# Exploring the interface between a helical minibinder and a bacterial acylphosphatase

The starting design was a 90-residue helical minibinder that laid its first and fourth helices against a helix of the target, a bacterial acylphosphatase.

Target sequence: MTRRARVAADHRPEAVPNSTDEKNLSVPVRAYRVTGRVQGVGFRWFTSRAAKELGVSGTVYNHSDGSVRVHARGALALLDQLETIIARGPVAGKVEAVERVEPSQTVKADGFRIQRTP

Starting binder: SEEEEARLEEIYEQFKTTVDLLRDEVKAGGETEDQRELMKKAKKLLKKIKKVKDPKEMLKLLKELGRVAKKIGKSLGDDDISNYIDGELN

Modelled complex:
Amino acid sequence: MTRRARVAADHRPEAVPNSTDEKNLSVPVRAYRVTGRVQGVGFRWFTSRAAKELGVSGTVYNHSDGSVRVHARGALALLDQLETIIARGPVAGKVEAVERVEPSQTVKADGFRIQRTP
Amino acid sequence: SEEEEARLEEIYEQFKTTVDLLRDEVKAGGETEDQRELMKKAKKLLKKIKKVKDPKEMLKLLKELGRVAKKIGKSLGDDDISNYIDGELN
């Protein structure tokens, strides 16, 4: 709730007794669908430079629907910074929306690359 | 001015990162002799710019570096870097 939402008093006394799952060690990943005038404006290089300087791993590519897609892996604070930079976009372009979407690929911790789609 | 010098320094740092990205792309695709020579020229320009104190000379060298980076991008079949350089590093 956006305005007067109380921080909900979630009942956490129910034990979550079956916490045998160790998957909370995974590094955060976010995926974005960026729409607007975003292809052919240097967006992929703009994004790659920012990600490399932040130390965020992942990929960026043009999608056939006219959007730019980004998969990013890193600490949440760094992903927040990258998201802000992406929302601004390069001067030659115009970002109309940045939508968080479900990741559609695994993101490795091996740098940030432009993904070419033949 | 101080603002102009700060902007030129920012552009220089962005070019350093961009040249590193170009090197990664060139190596991934199998570096040609022409690409190796262009990369050598880009690295040499970065070294010159690091030593330059005159803002007008620095700007001249940054513009030359931009032209070299565009040639490397063209050799990769990538025209998007030109729009990036012209819009962000100018």
């Amino acid at each position: 709730m956006t305005r007067r939402a109380r921080v909900a008093a979630d009942h956490r006394p129910e034990a979550v007794p079956n916490s045998t799952d160790e998957k909370n060690l995974s590094v955060p990943v976010r995926a974005y669908r960026v729409t607007g005038r975003v292809q052919g404006v240097g967006f992929r290089w703009f994004t790659s430079r920012a990600a490399k300087e932040l130390g965020v791993s992942g990929t960026v590519y043009n999608h056939s629907d006219g959007s730019v897609r980004v998969h990013a892996r890193g600490a949440l604070a760094l992903l927040d910074q990258l998201e802000t930079i992406i929302a601004r976009g390069p001067v030659a372009g115009k970002v109309e929306a940045v939508e968080r979407v479900e990741p559609s690929q695994t993101v490795k911790a091996d740098g940030f690359r432009i993904q070419r789609t033949p | 001015s101080e603002e102009e010098e700060a902007r030129l320094e920012e552009i220089y740092e962005q070019f350093k990162t961009t040249v590193d990205l170009l090197r990664d792309e060139v190596k991934a695709g199998g570096e040609t002799e022409d690409q190796r020579e262009l990369m050598k020229k880009a690295k040499k320009l970065l070294k010159k710019i690091k030593k330059v104190k005159d803002p007008k000379e620095m700007l001249k060298l940054l513009k030359e570096l931009g032209r070299v980076a565009k040639k490397i991008g063209k050799s990769l079949g990538d025209d998007d870097i030109s729009n990036y350089i012209d819009g962000e590093l100018n």

Binder residues Leu21, Leu22, Asp78, Ile81 and Tyr84 gathered around the target's Trp45. Binder helix 1 also ran past target Arg49, Lys52 and Glu53, while the binder's loop residue Asp80 met the beginning of the target helix. All structures and outcomes here were computed rather than measured, and real binding may differ.

## Step 1: Ile81 and Asn83

Valine in place of Ile81 and lysine in place of Asn83, both in binder helix 4, were predicted to disfavor binding strongly. Valine still touched target Trp45, but lysine gave up the asparagine's contact with target Val41 and its hydrogen bond to the Gly40 backbone. Binder Asp80 also lost its bond to target Phe43. Either change could have been responsible, and the start remained the working design.

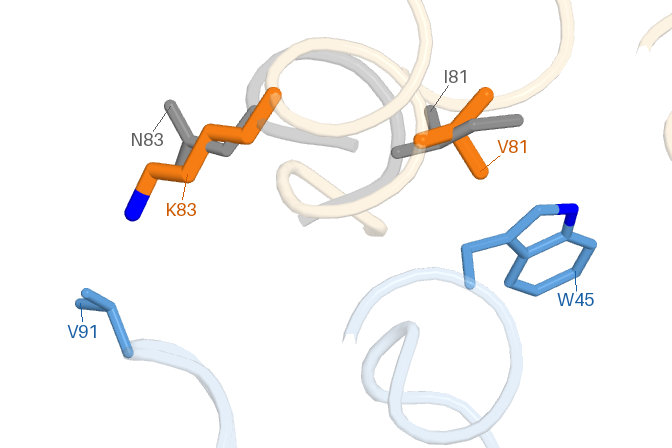
Lysine at 83 and valine at 81 with target Trp45 and Val91, the old binder overlaid on the new pose, with old side chains gray, new ones orange and target residues blue. Here and below, any dashes link polar atoms that lie close in one sampled model; only those that persist from model to model count as bonds in the text.

## Step 2: Asp78 and Asn83

With methionine in place of Asp78 and aspartate in place of Asn83, the modelled variant looked like a far worse binder than the working design. It could not be placed reliably on the target. Methionine cannot reproduce the loop aspartate's hydrogen bond to target Trp45 well, which may have contributed.

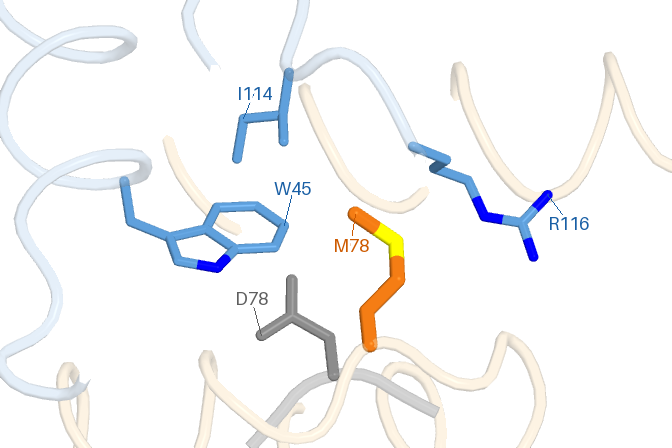
Methionine in place of Asp78, with target Trp45, Ile114 and Arg116.

## Step 3: Leu21 and Asp78

With glutamate in place of both Leu21 and Asp78, the predicted grip loosened sharply. No dependable binding arrangement emerged. Leu21, on helix 1, had nestled among target Trp45, Ser48, Arg49 and Lys52, where burying a charge would probably be costly despite the basic neighbors.

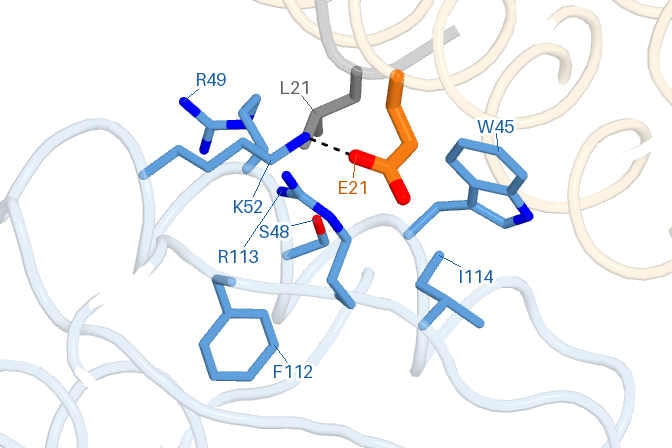
Glutamate in place of Leu21, with target Trp45, Ser48, Arg49 and Lys52.

## Step 4: Leu22 and Glu88

Asparagine in place of Leu22 and tyrosine in place of Glu88 were computed to disfavor binding heavily. The binder's position became uncertain, so only the old contacts offered clues. Leu22 had given target Trp45 a nonpolar surface, and Glu88 had reached from helix 4 to target Phe46, Pro90 and Val91.

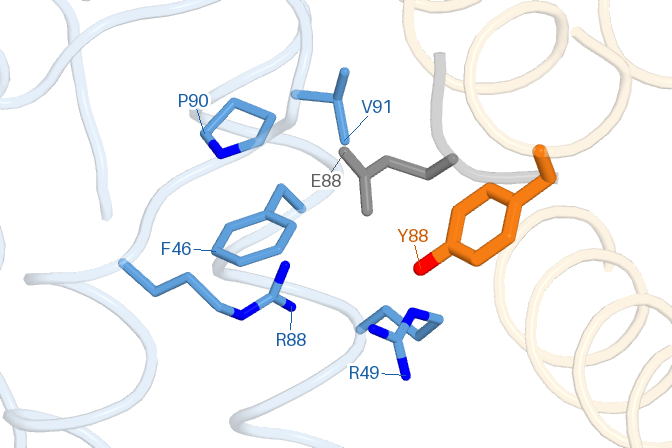
Tyrosine in place of Glu88, overlaid on the earlier pose, with target Phe46, Pro90 and Val91.

## Step 5: Asp80 and Ile81

The variant with leucine in place of Asp80 and tryptophan in place of Ile81 looked like a much poorer binder in the prediction. It found no convincing fit. Asp80 had accepted hydrogen bonds from the target backbone and formed a salt bridge with target Arg44, neither of which leucine can do. The bulky tryptophan may also have crowded target Trp45.

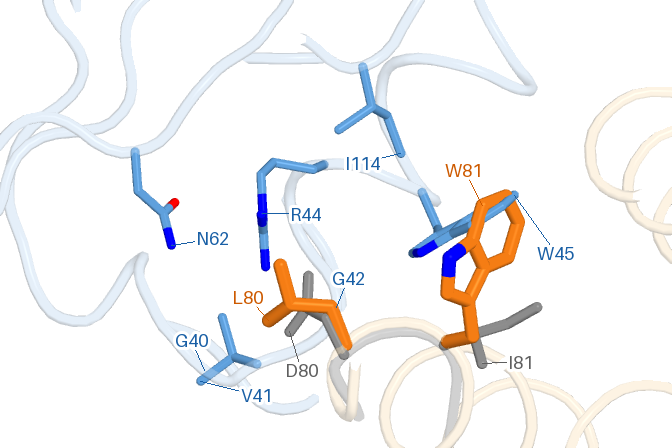
Leucine at 80 and tryptophan at 81, overlaid on the earlier pose, with target Gly42, Arg44 and Trp45.

## Step 6: Asp24 and Glu88

With glutamate in place of Asp24 and arginine in place of Glu88, the expected grip neither tightened nor loosened. The longer acid on helix 1 preserved the salt bridge to target Lys52. Arg88 made no lasting contact, suggesting that Glu88's contacts were dispensable, although binder Thr18 newly met target Trp45 and may have compensated. Neither change was kept.

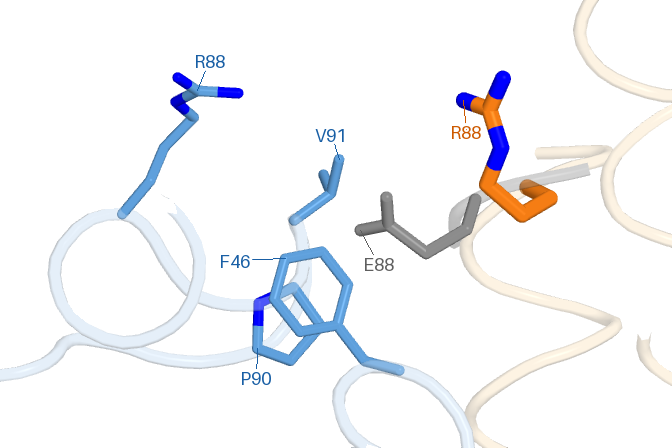
Arginine in place of binder Glu88, with target Phe46, Arg88, Pro90 and Val91.

## Step 7: Glu13 and Asn83

Arginine in place of Glu13 and alanine in place of Asn83 were predicted to favor binding. On helix 1, an acid that had grazed target Glu53 became its salt-bridge partner, albeit close to the positive target Arg49. Alanine stayed against target Val41 without the hydrogen bond to Gly40, while binder Asp80 gained a bond to the target Arg44 backbone.

Better charge pairing was a plausible reason, but the changes were not tested separately. Both entered the working design.

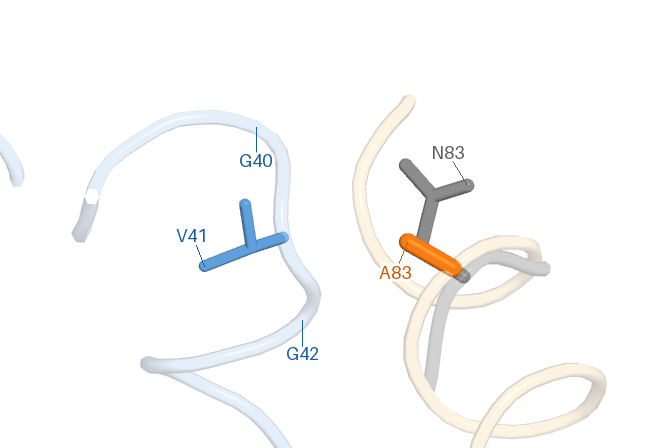
Alanine in place of Asn83, with target Gly40, Val41 and Gly42.

## Step 8: Ile11 and Ile81

With valine in place of Ile11 and leucine in place of Ile81, the modelled binder looked neither better nor worse than the working design. Position 11 stayed out of the interface, and leucine rested on target Trp45 as isoleucine had. A similarly sized hydrophobe apparently sufficed there. The pair was not adopted.

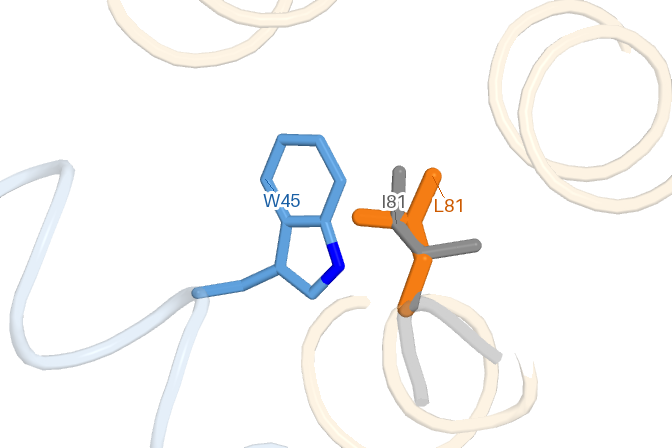
Leucine in place of Ile81, with target Trp45.

## Step 9: Ala28 and Leu59

Arginine in place of Ala28 and methionine in place of Leu59 left the computed grip about where it was. Arg28 reached from helix 1 to target Arg113, while position 59, in helix 3, engaged the target in neither version. The added contact brought no evident benefit, and the working design stood.

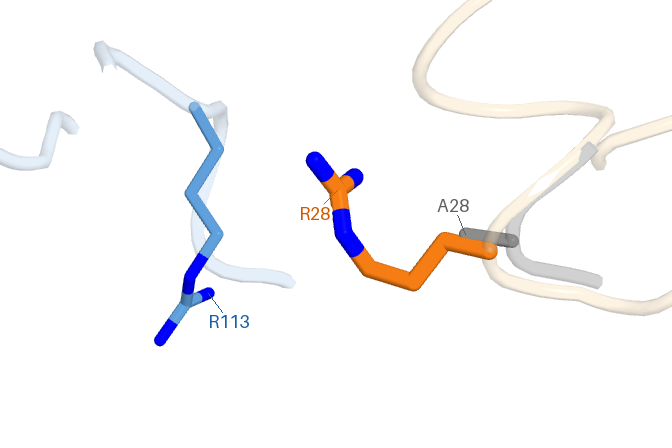
Arginine in place of Ala28, with target Arg113.

## Step 10: Arg13 and Leu22

Lysine in place of Arg13 and glycine in place of Leu22 were expected to disfavor binding greatly. Lysine did not maintain the salt bridge to target Glu53, and glycine hardly reached target Trp45. Glycine also tends to destabilize helices, so charge pairing, packing and helix stability could all have suffered.

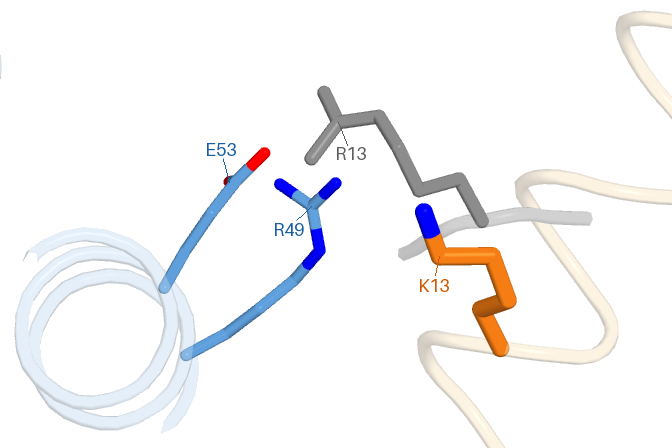
Lysine in place of Arg13, with target Arg49 and Glu53.

## Step 11: Thr17 and Tyr84

The variant with aspartate in place of Thr17 and serine in place of Tyr84 looked like a far weaker binder when modelled. It sat differently, with Asp17 just brushing target Arg116 and Ser84 just brushing target Trp45. Thr17 had hydrogen-bonded to target Glu53, which aspartate would likely repel. Tyr84 had covered target Gly42, Trp45 and Phe46 and bonded to Arg49, a span beyond serine's reach.

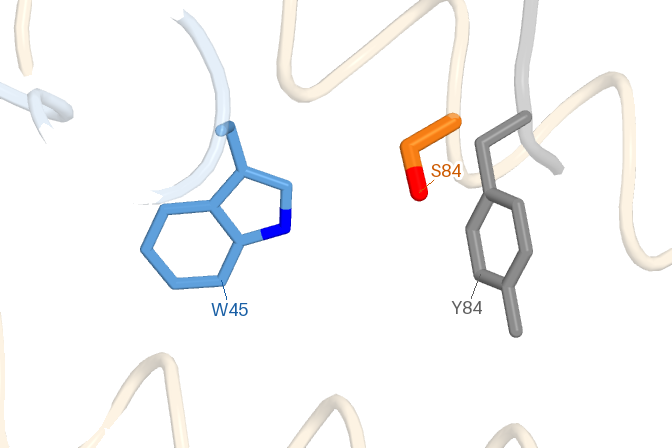
Serine in place of Tyr84, with target Trp45 and the old binder overlaid on the new pose.

## Step 12: Gln14 and Leu22

With aspartate in place of Gln14 and valine in place of Leu22, the predicted grip slackened drastically. No trustworthy placement was found. Gln14 had leaned on target Arg49, and Leu22 on target Trp45. Both replacements are shorter and less suited to helices, which may have outweighed any attraction between aspartate and arginine.

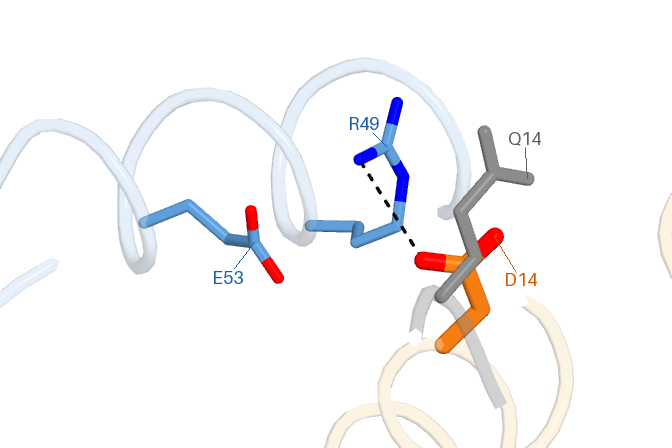
Aspartate in place of Gln14, with target Arg49 and Glu53.

## Step 13: Asp24 and Asp80

Asparagine in place of Asp24 and glutamate in place of Asp80 were predicted to disfavor binding. Neutral Asn24 lost the salt bridge to target Lys52. Glu80 retained the one to target Arg44, but traded backbone bonds at target Phe43 and Arg44 for bonds to Gly40 and Asn62. The longer acid perhaps fitted the start of the helix less well, though the lost charge at 24 could equally have mattered.

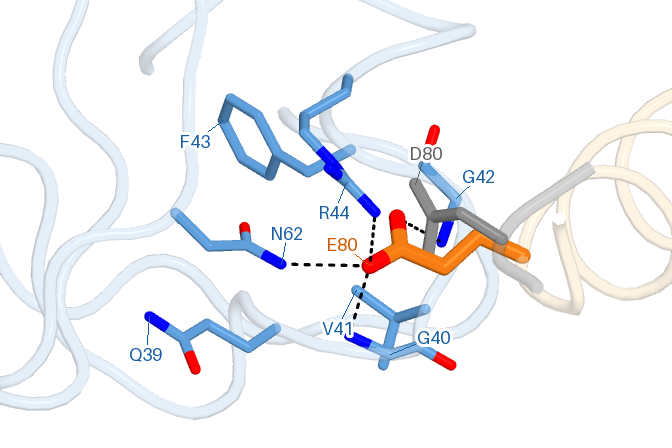
Glutamate in place of Asp80, with target Gly40, Gly42, Phe43, Arg44 and Asn62.

## Step 14: Gln14 and Ala28

With histidine in place of Gln14 and arginine in place of Ala28, the modelled variant looked like a better binder than the working design. Histidine stayed against target Arg49 and added a hydrogen bond to it. Arg28 lay against target Arg113 despite their like charges.

Since Arg28 had shown no benefit in step 9, histidine seemed the likelier contributor, though it was never tried alone. Both changes were carried forward.

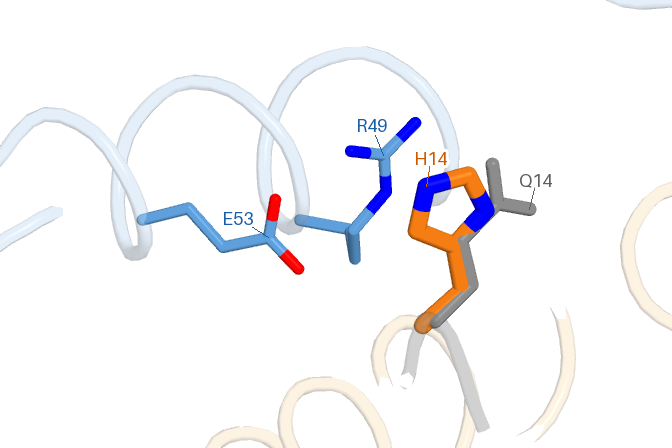
Histidine in place of Gln14, with target Arg49 and Glu53.

## Step 15: His14 and Asn90

With tyrosine in place of His14 and serine in place of Asn90, the computed grip loosened a great deal. Tyrosine touched target Arg49 without the hydrogen bond, and binder Arg13 lost its salt bridge to target Glu53, so the larger ring may have disturbed its neighbor. At the binder's tail, serine lost only a faint contact with target Val91.

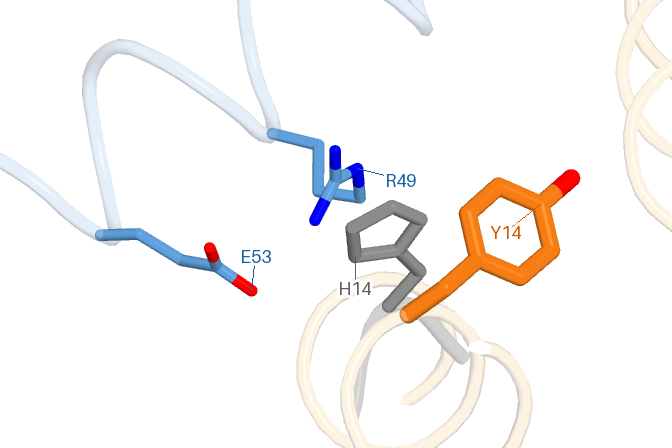
Tyrosine in place of His14, with target Arg49 and Glu53.

## Step 16: Arg28 and Ala83

Glutamine in place of Arg28 and serine in place of Ala83 had a neutral predicted influence on binding. Glutamine removed the like-charge pairing with target Arg113 along with most of the contact. Serine kept touching target Val41 and restored a hydrogen bond to the Gly40 backbone. These effects were presumably small or offsetting, and neither change was retained.

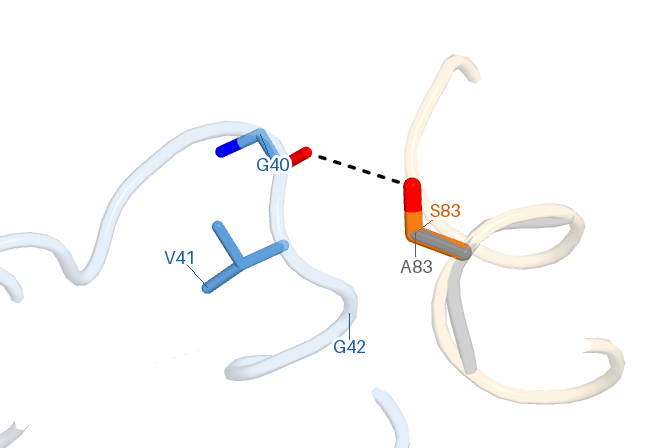
Serine in place of Ala83, with target Gly40, Val41 and Gly42.

## The resulting design and what the target favors

The best design came from step 14 and was predicted to bind better than the start, with a confidently modelled interface. It carried Arg13, His14, Arg28 and Ala83.

Final binder: SEEEEARLEEIYRHFKTTVDLLRDEVKRGGETEDQRELMKKAKKLLKKIKKVKDPKEMLKLLKELGRVAKKIGKSLGDDDISAYIDGELN

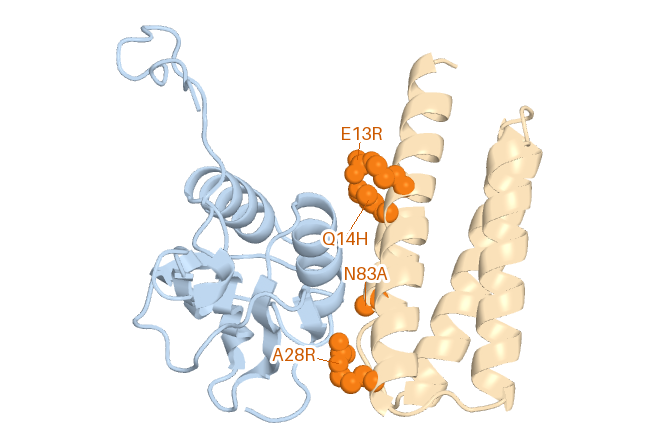
The final complex, with the target pale blue, the binder pale orange and side chains that differ from the start as orange spheres.

The predictions favored enclosing target Trp45 with binder leucines at 21 and 22, isoleucine or leucine at 81, tyrosine at 84 and a hydrogen-bonding aspartate at 78. They also favored aspartate at binder position 80, facing target Arg44 and the backbone at the start of its helix.

Along binder helix 1, the preferred partners were Arg13 and Thr17 for target Glu53, His14 for target Arg49, and either acid at 24 for target Lys52. Binder position 83 accommodated alanine or serine, while 28 and 88 allowed some variety.

Because changes came in pairs, individual blame remained uncertain. Still, the predictions argued against shrinking the hydrophobic side chains around target Trp45 or making them polar, replacing the binder's aspartates at 78 and 80, and breaking its salt bridges to target Lys52 and Glu53.